The target was adenine phosphoribosyltransferase from Mycolicibacterium smegmatis.

Target sequence: MTQHHDTAEVSRVIATLTREVADFPEPGIQFKDLTPLLADARGLRVVTDALADIASGADLVAGLDARGFLLGAAVATRLGTGVLAVRKGGKLPPPVHGATYQLEYGTATLEIPAEGIDIAGRNVVIIDDVLATGGTLAAAARLLGDCGANVTGAGVVLELEALRGREAVAPLGVRSLHII

Starting minibinder sequence: GAIKLFMKAKKDFKEALANYDNAAHKMNKEGWTKKTKKEVRDAEKNVRKAYREFIKRVQAVIRAAEKAGDKALVKEYKIKLLAIQYAKRAFIGD

Here is the predicted structure of the unmutated complex.
């Protein structure tokens, strides 16, 4: 039985179950901890259902390293697809497909296995916990697209609007459950 | 001034990330051995150290801008602080 979700309700659940810790780990830092959301049965279900709606029509879910893995697996299970973990460089045994990307503060590499999977022609939705500057999401979309996937969109739990990540990943459509 | 120290911390963070990336590539090329795994682990430690300094220096610019009453600079560097707060997770995870 599929339950419809209310956008305002989903956003409220996320806000209520996100633990905010001031001055951690450094003074002046506001740490946003999604652990209580994911550990709460209703919280996890509400978020998973909303992300699965965003990912509707995908035949593979890609979860970004590392916090997108749990969410990606939950979404994939709800949709009846598989989940692919997109890893930061140095975490997968070769051979790998990799894409190096430039961010404001440096370069980094994302990787997926080059053997044992076939993503060419598949409709892929990317799932992560937070959209910040958009660099990791843009890099993942490029990597998957270079491997022949049709990356149709992305879903995230939390979007940091001030960092303009949505603009950085255009024309990839990103939908967010909670925007701050 | 505070901005010059921020720019140095930014450069040092970028270099630490490049060194991590190089160590990871070396480990993939030469094998996941005790030595290459240690090199990656040491490079990650250096990224975390450079990150802590980067956070410190952006906060120092914000404090100096607040004391000077420069509201535009405060806003600019608070946005940078938020971006830097999430940069570490984008490259090496938590």

All structures and binding outcomes described here were predicted by computation, and none was measured in an experiment.

The first mutant, carrying D21L and N28Y, was predicted to underperform the starting design in binding the target. Binder Asp21 had hydrogen-bonded to target Thr109, whereas leucine, with no polar group on its side chain, rested against target Thr107. Binder Tyr28 lay against target Pro94 as the asparagine had, and binder Trp32 lost contact with target Gly90. Neither replacement could be blamed alone, and the starting design remained the running best.

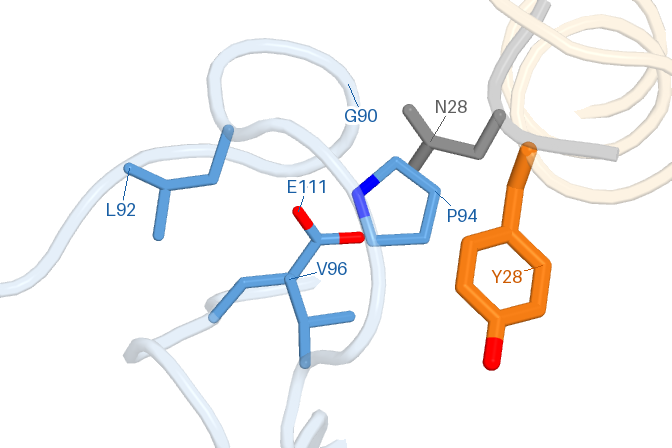
N28Y is shown near target Gly90, Leu92, Pro94, Val96 and Glu111, with the old side chain gray, the new one orange and the target's residues blue. Here and below, any dashes link polar atoms that lie close in one sampled model; some don't hold up in repeat predictions, and the text doesn't count them.

Modelling K10F with W32H suggested poorer binding. Binder Phe10 kept the lysine's contact with target Tyr105 and added target Glu104. In the binder's loop, however, Trp32 had covered target Gly90, Lys91, Leu92 and Pro93, and the smaller histidine found no lasting contact. Losing the broad indole ring was the likelier cause, and both replacements were dropped.

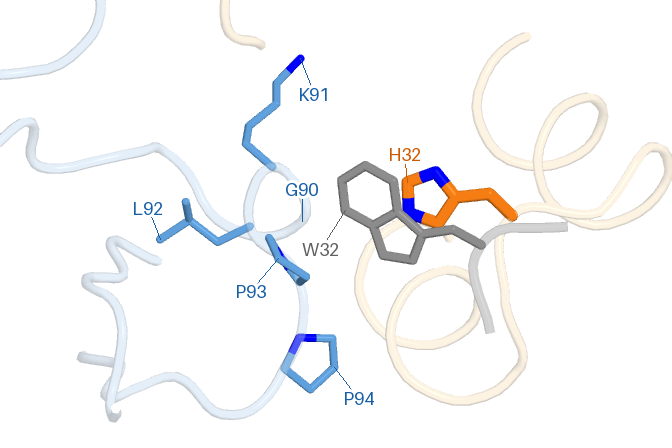
W32H is shown beside the target loop from Gly90 to Pro94.

After Q85V and F91I, both in the binder's third helix, the predicted affinity was higher. Binder Val85 gave up the glutamine's hydrogen bond to the backbone of target Gln30 but touched target Pro25 as well as Ile29, nonpolar partners suited to valine. Binder Ile91 retained target Thr107 and Ala108, though not the phenylalanine's contacts with target Leu103 and Gly106. Among other shifts, binder Tyr51 gained a hydrogen bond to target Glu26, and binder Leu81 met target Ile29. The two effects could not be separated, and this mutant became the running best.

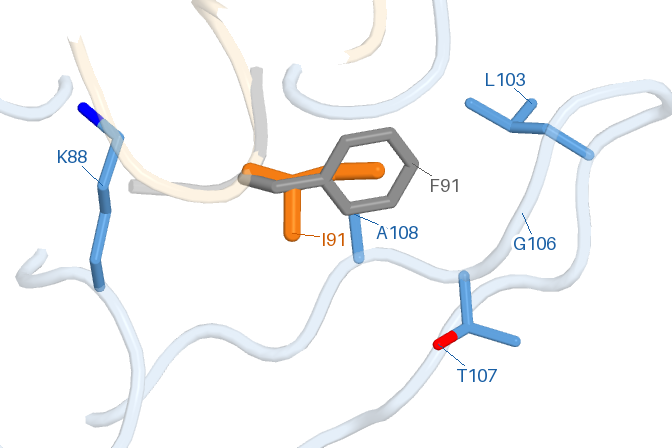
F91I is shown with target Lys88, Leu103, Gly106, Thr107 and Ala108.

The mutant carrying A24Y and L81M fell short of the running best in predicted binding. Binder Ala24 had only grazed target Gly90, while tyrosine reached target Gly89, Gly90 and Thr109 and hydrogen-bonded to target Glu111. However, binder Asp21 and Asn28 lost their hydrogen bonds to target Thr109 and Glu111, so the ring may have displaced useful neighbours. Binder Met81 touched target Gly28 and Ile29 as leucine had. Neither replacement was kept.

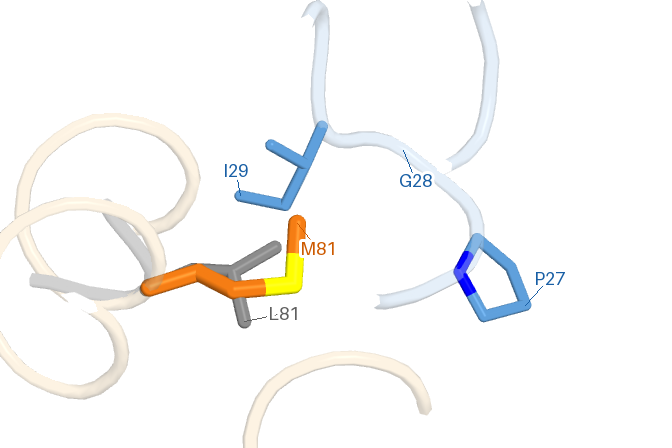
L81M is shown next to target Pro27, Gly28 and Ile29.

The calculation for W32R with V85M pointed to weaker binding, and the pair was set aside. Binder Arg32 offered a hydrogen bond to the backbone of target Gly90 in place of the tryptophan's packing from target Gly90 to Pro94. Binder Met85 kept the valine's partners, target Pro25 and Ile29, so the loss probably arose at position 32.

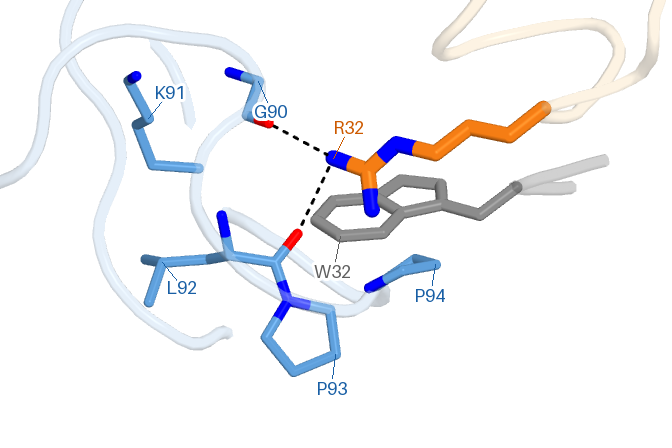
W32R is shown with target Gly90, Lys91, Leu92, Pro93 and Pro94.

With D21F and Y51R, the computed affinity was far lower. Binder Phe21 leaned on target Thr100 and lacked the aspartate's hydrogen bond to target Thr109. Binder Tyr51 had both packed against and hydrogen-bonded to target Glu26, but arginine formed no stable contact despite its complementary charge. Binder Lys10 and Asn28 also lost contacts, suggesting a wider disturbance that either replacement might have caused. The running best stood.

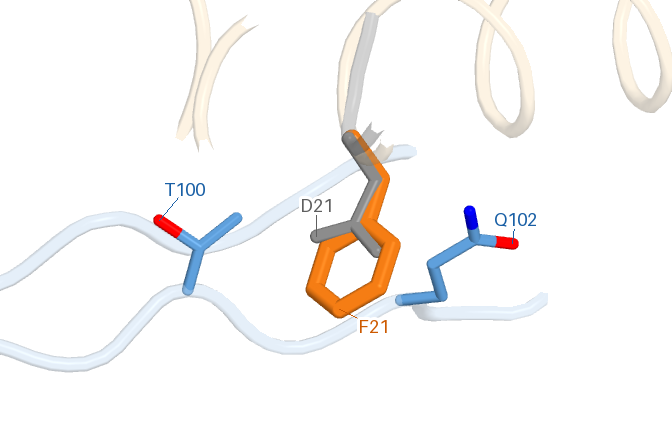
D21F is shown near target Thr100 and Gln102, with the old binder laid onto the new pose.

The mutant bearing L17T alone was predicted to outperform the running best. In the binder's first helix, Leu17 had rested on target Gly106, whereas threonine hydrogen-bonded to the backbone of target Thr107. A strand with a free backbone group can favor a small hydroxyl side chain over a hydrocarbon, which probably explained the gain. L17T was carried forward.

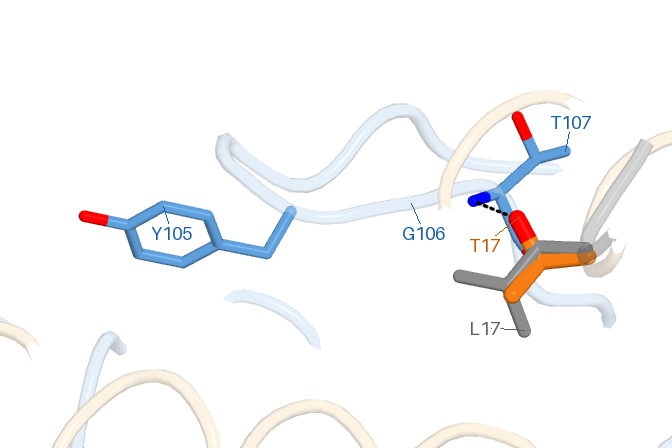
L17T is shown alongside target Tyr105, Gly106 and Thr107.

Modelling I92K indicated poorer binding, so isoleucine stayed. Binder Ile92 had only brushed target Lys88, and the new lysine was similarly marginal to target Lys88 and Lys91. Positive charge near these lysines may have been unfavorable, but contacts elsewhere were both gained and lost, and they gave no clear explanation.

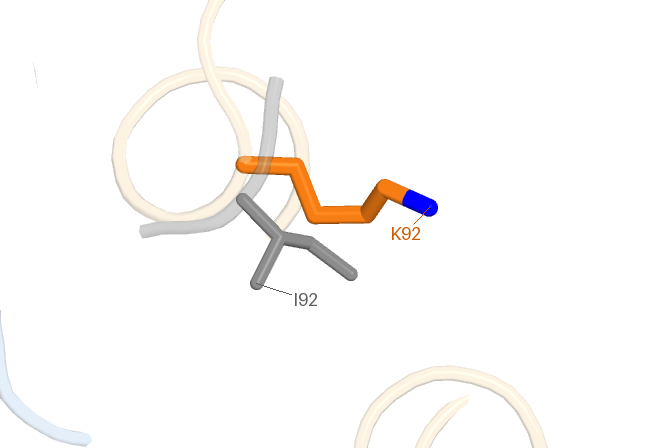
I92K is shown with no target residue close enough to be drawn.

After K14R and D21M, the expected affinity was about the same. Binder Arg14 hydrogen-bonded to the backbone of target Leu103 and Glu104 and lay against target Tyr105, where lysine had made only glancing contact. Binder Met21 kept target Thr107 and added Thr100, but lost the hydrogen bond to target Thr109. The effects may have cancelled or may both have been small, and neither replacement was adopted.

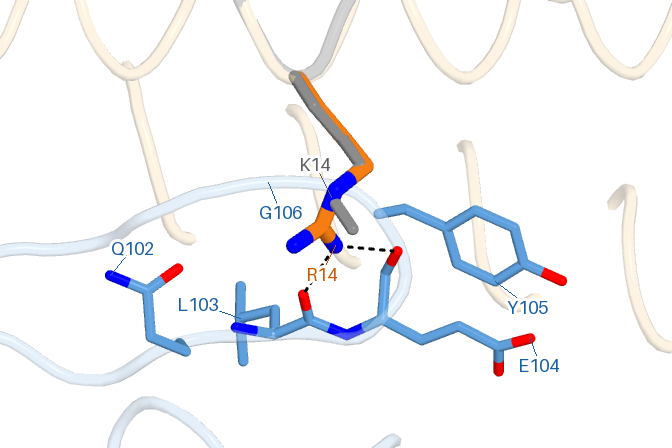
K14R is shown beside the target segment from Gln102 to Gly106.

The mutant carrying I55S and A90M roughly matched the running best in predicted binding and did not replace it. Binder Ser55 exchanged packing against target Glu26 for a hydrogen bond to it. Binder Met90 reached target Leu103, Ala108 and Thr136, which alanine had scarcely contacted. Losses elsewhere, including the salt bridge from binder Lys10 to target Glu104, may have offset the added packing.

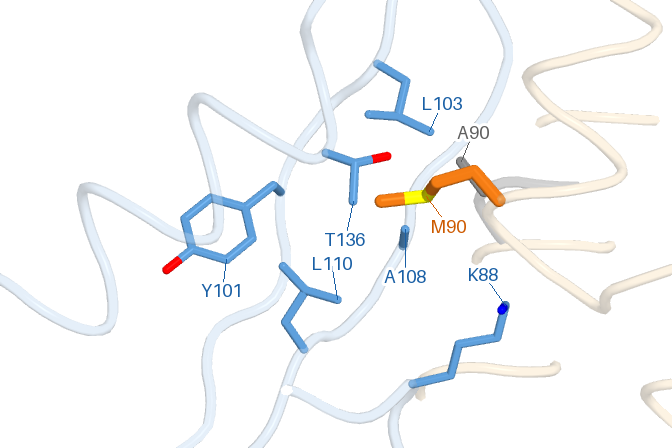
A90M is shown among target Lys88, Tyr101, Leu103, Ala108, Leu110 and Thr136.

The calculation for I92L suggested little change in binding. Binder Leu92 made no persistent target contact, where isoleucine had skimmed target Lys88. Binder Asp94 traded its salt bridge with target Arg67 for a hydrogen bond from its own backbone. The peripheral position 92 apparently tolerated another nonpolar residue better than lysine, and isoleucine was kept.

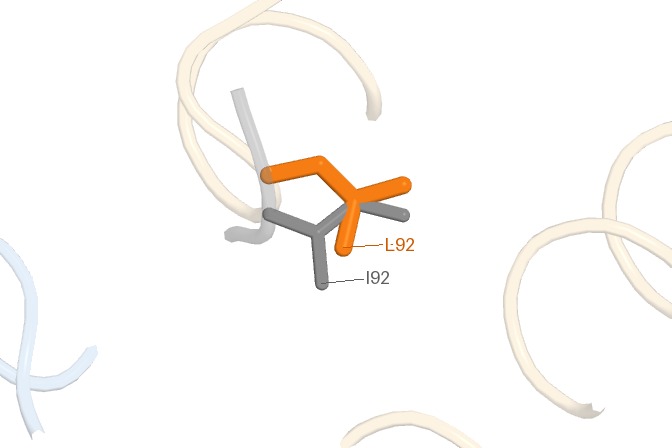
I92L is shown with no target residue near enough to appear.

After I55Y, the predicted affinity was lower. Binder Tyr55 kept the isoleucine's contact with target Glu26, added target Ile29 and hydrogen-bonded to the backbone of target Pro27. Yet binder Tyr51 lost its hydrogen bond to target Glu26, and binder Lys10 its salt bridge to target Glu104. The bulky ring seemed to make its contacts at the expense of existing ones, and it was not retained.

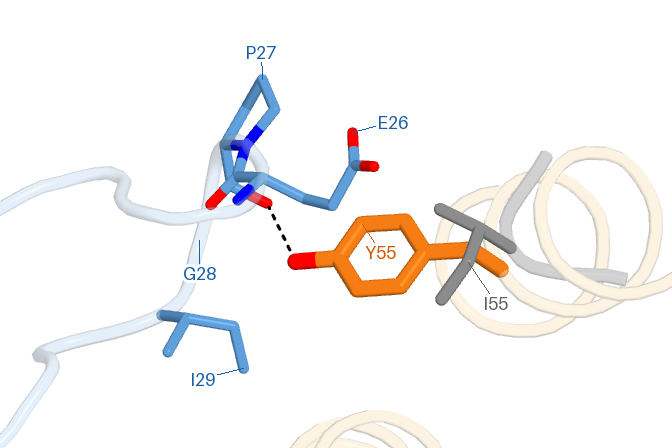
I55Y is shown with target Glu26, Pro27, Gly28 and Ile29.

The mutant carrying R89V was predicted to bind about as well as the running best. Binder Arg89 had sat close to the like charge of target Arg67, while valine only grazed target Lys88. Removing the apparent repulsion brought no net benefit, for reasons the contacts left unclear, and arginine stayed.

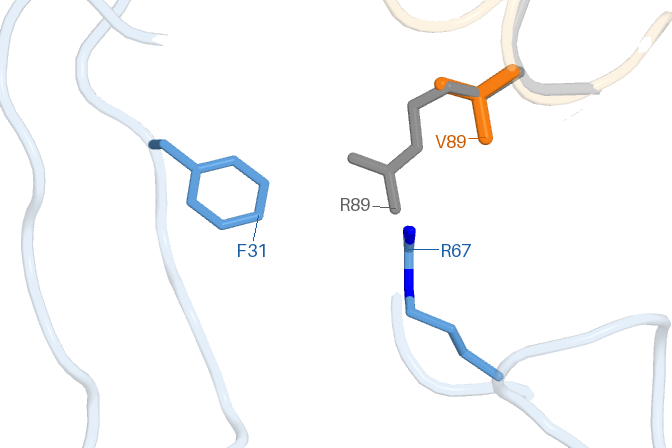
R89V is shown near target Phe31 and Arg67.

Modelling V85M with G93Q suggested essentially unchanged binding, and neither was kept. Binder Met85 again shared the valine's contacts with target Pro25 and Ile29, and binder Gln93, like glycine, hardly reached the target. Methionine's apparent neutrality here supported the inference that W32R had caused the earlier decline.

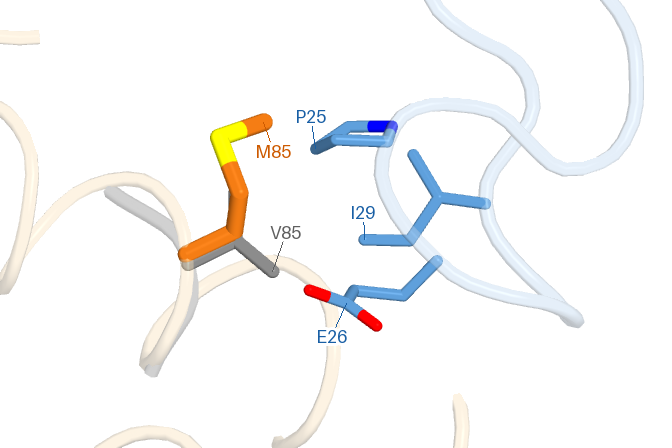
V85M is shown with target Pro25, Glu26 and Ile29.

After T17S, the computed affinity was much the same. Binder Ser17 preserved the hydrogen bond to the backbone of target Thr107 and added one to its side chain, while binder Ile91 lost contact with that residue. The hydroxyl shared by serine and threonine thus appeared to be what mattered. Threonine was retained.

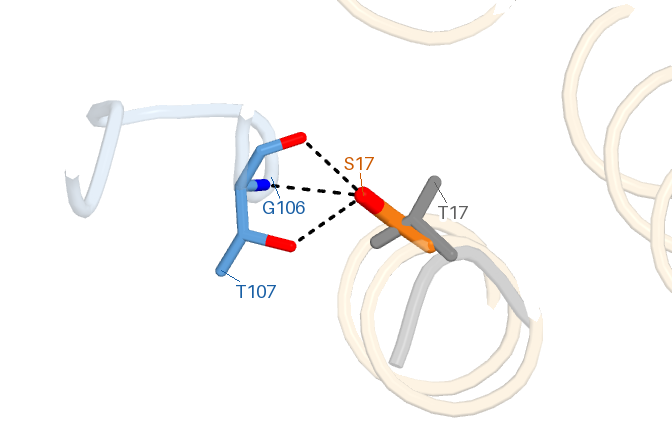
T17S is shown beside target Gly106 and Thr107.

The N28S mutant was about level with the running best in predicted binding. Binder Asn28 had hydrogen-bonded to target Glu111, whereas the shorter serine only skirted target Pro94, Val96 and Glu111. That bond seemed to contribute little by itself, and the replacement was not adopted.

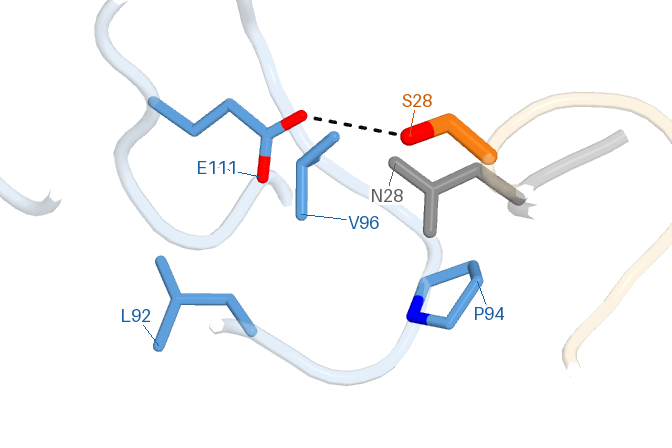
N28S is shown with target Leu92, Pro94, Val96 and Glu111.

The calculation for D21V with F54I suggested better binding. Binder Val21 gave up the hydrogen bond to target Thr109 but packed along target Thr107, Ala108 and Thr109, and binder His25 gained a hydrogen bond to target Thr100. Binder Ile54 touched target Tyr105 as phenylalanine had. Compact, branched valine may have fitted the strand better than leucine, phenylalanine or methionine, although none was tested alone at position 21. Both replacements entered the running best.

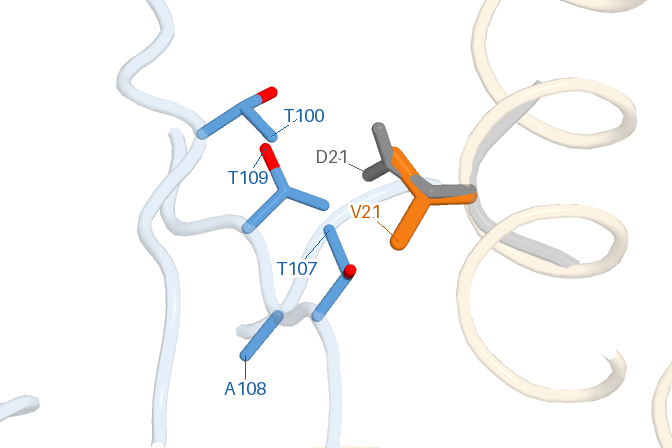
D21V is shown against target Thr100, Thr107, Ala108 and Thr109.

After W32G, the predicted affinity was lower. Binder Trp32 had covered target Gly90, Lys91, Leu92 and Pro94, but glycine scarcely reached the last of these. New hydrogen bonds from binder Tyr20 and Asn28 to the target backbone did not compensate. This single replacement isolated the value of the tryptophan, which was kept.

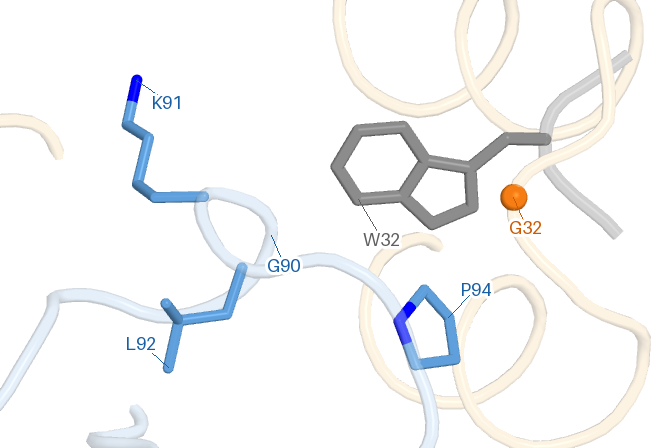
W32G is shown with target Gly90, Lys91, Leu92 and Pro94.

The best design overall carried L17T, D21V, F54I, Q85V and F91I. It was predicted to bind far better than the start, with a confidently modelled interface.

Final sequence: GAIKLFMKAKKDFKEATANYVNAAHKMNKEGWTKKTKKEVRDAEKNVRKAYREIIKRVQAVIRAAEKAGDKALVKEYKIKLLAIVYAKRAIIGD

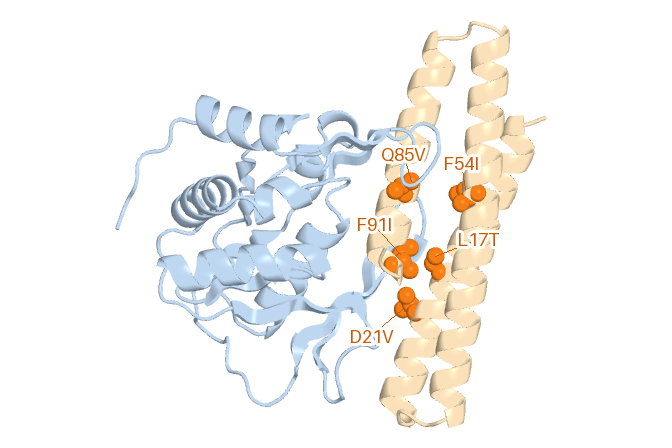
The whole final complex is shown with the target pale blue, the binder pale orange and the side chains that differ from the start as orange spheres.

The predictions favored a binder that fitted closely along target Tyr105 to Thr109. This meant a small hydroxyl side chain at binder position 17 and, on the evidence of paired replacements, branched nonpolar residues at 21, 54 and 91. Binder Phe13, Ile54 and Ile84 helped surround target Tyr105. Binder position 32 called for tryptophan against the target loop from Gly90 to Pro94, and position 85 suited a nonpolar residue against target Pro25 and Ile29. Binder Tyr51 engaged target Glu26, while binder Tyr86, never varied, lay on target Val130, Ala132 and Leu160.

The predictions disfavored replacing binder Trp32, placing lysine at binder position 92, and mutants with new aromatic rings at binder positions 21, 24, 28 or 55, although only the last was tested alone. Extra contacts did not reliably improve predicted binding when established ones were lost in exchange.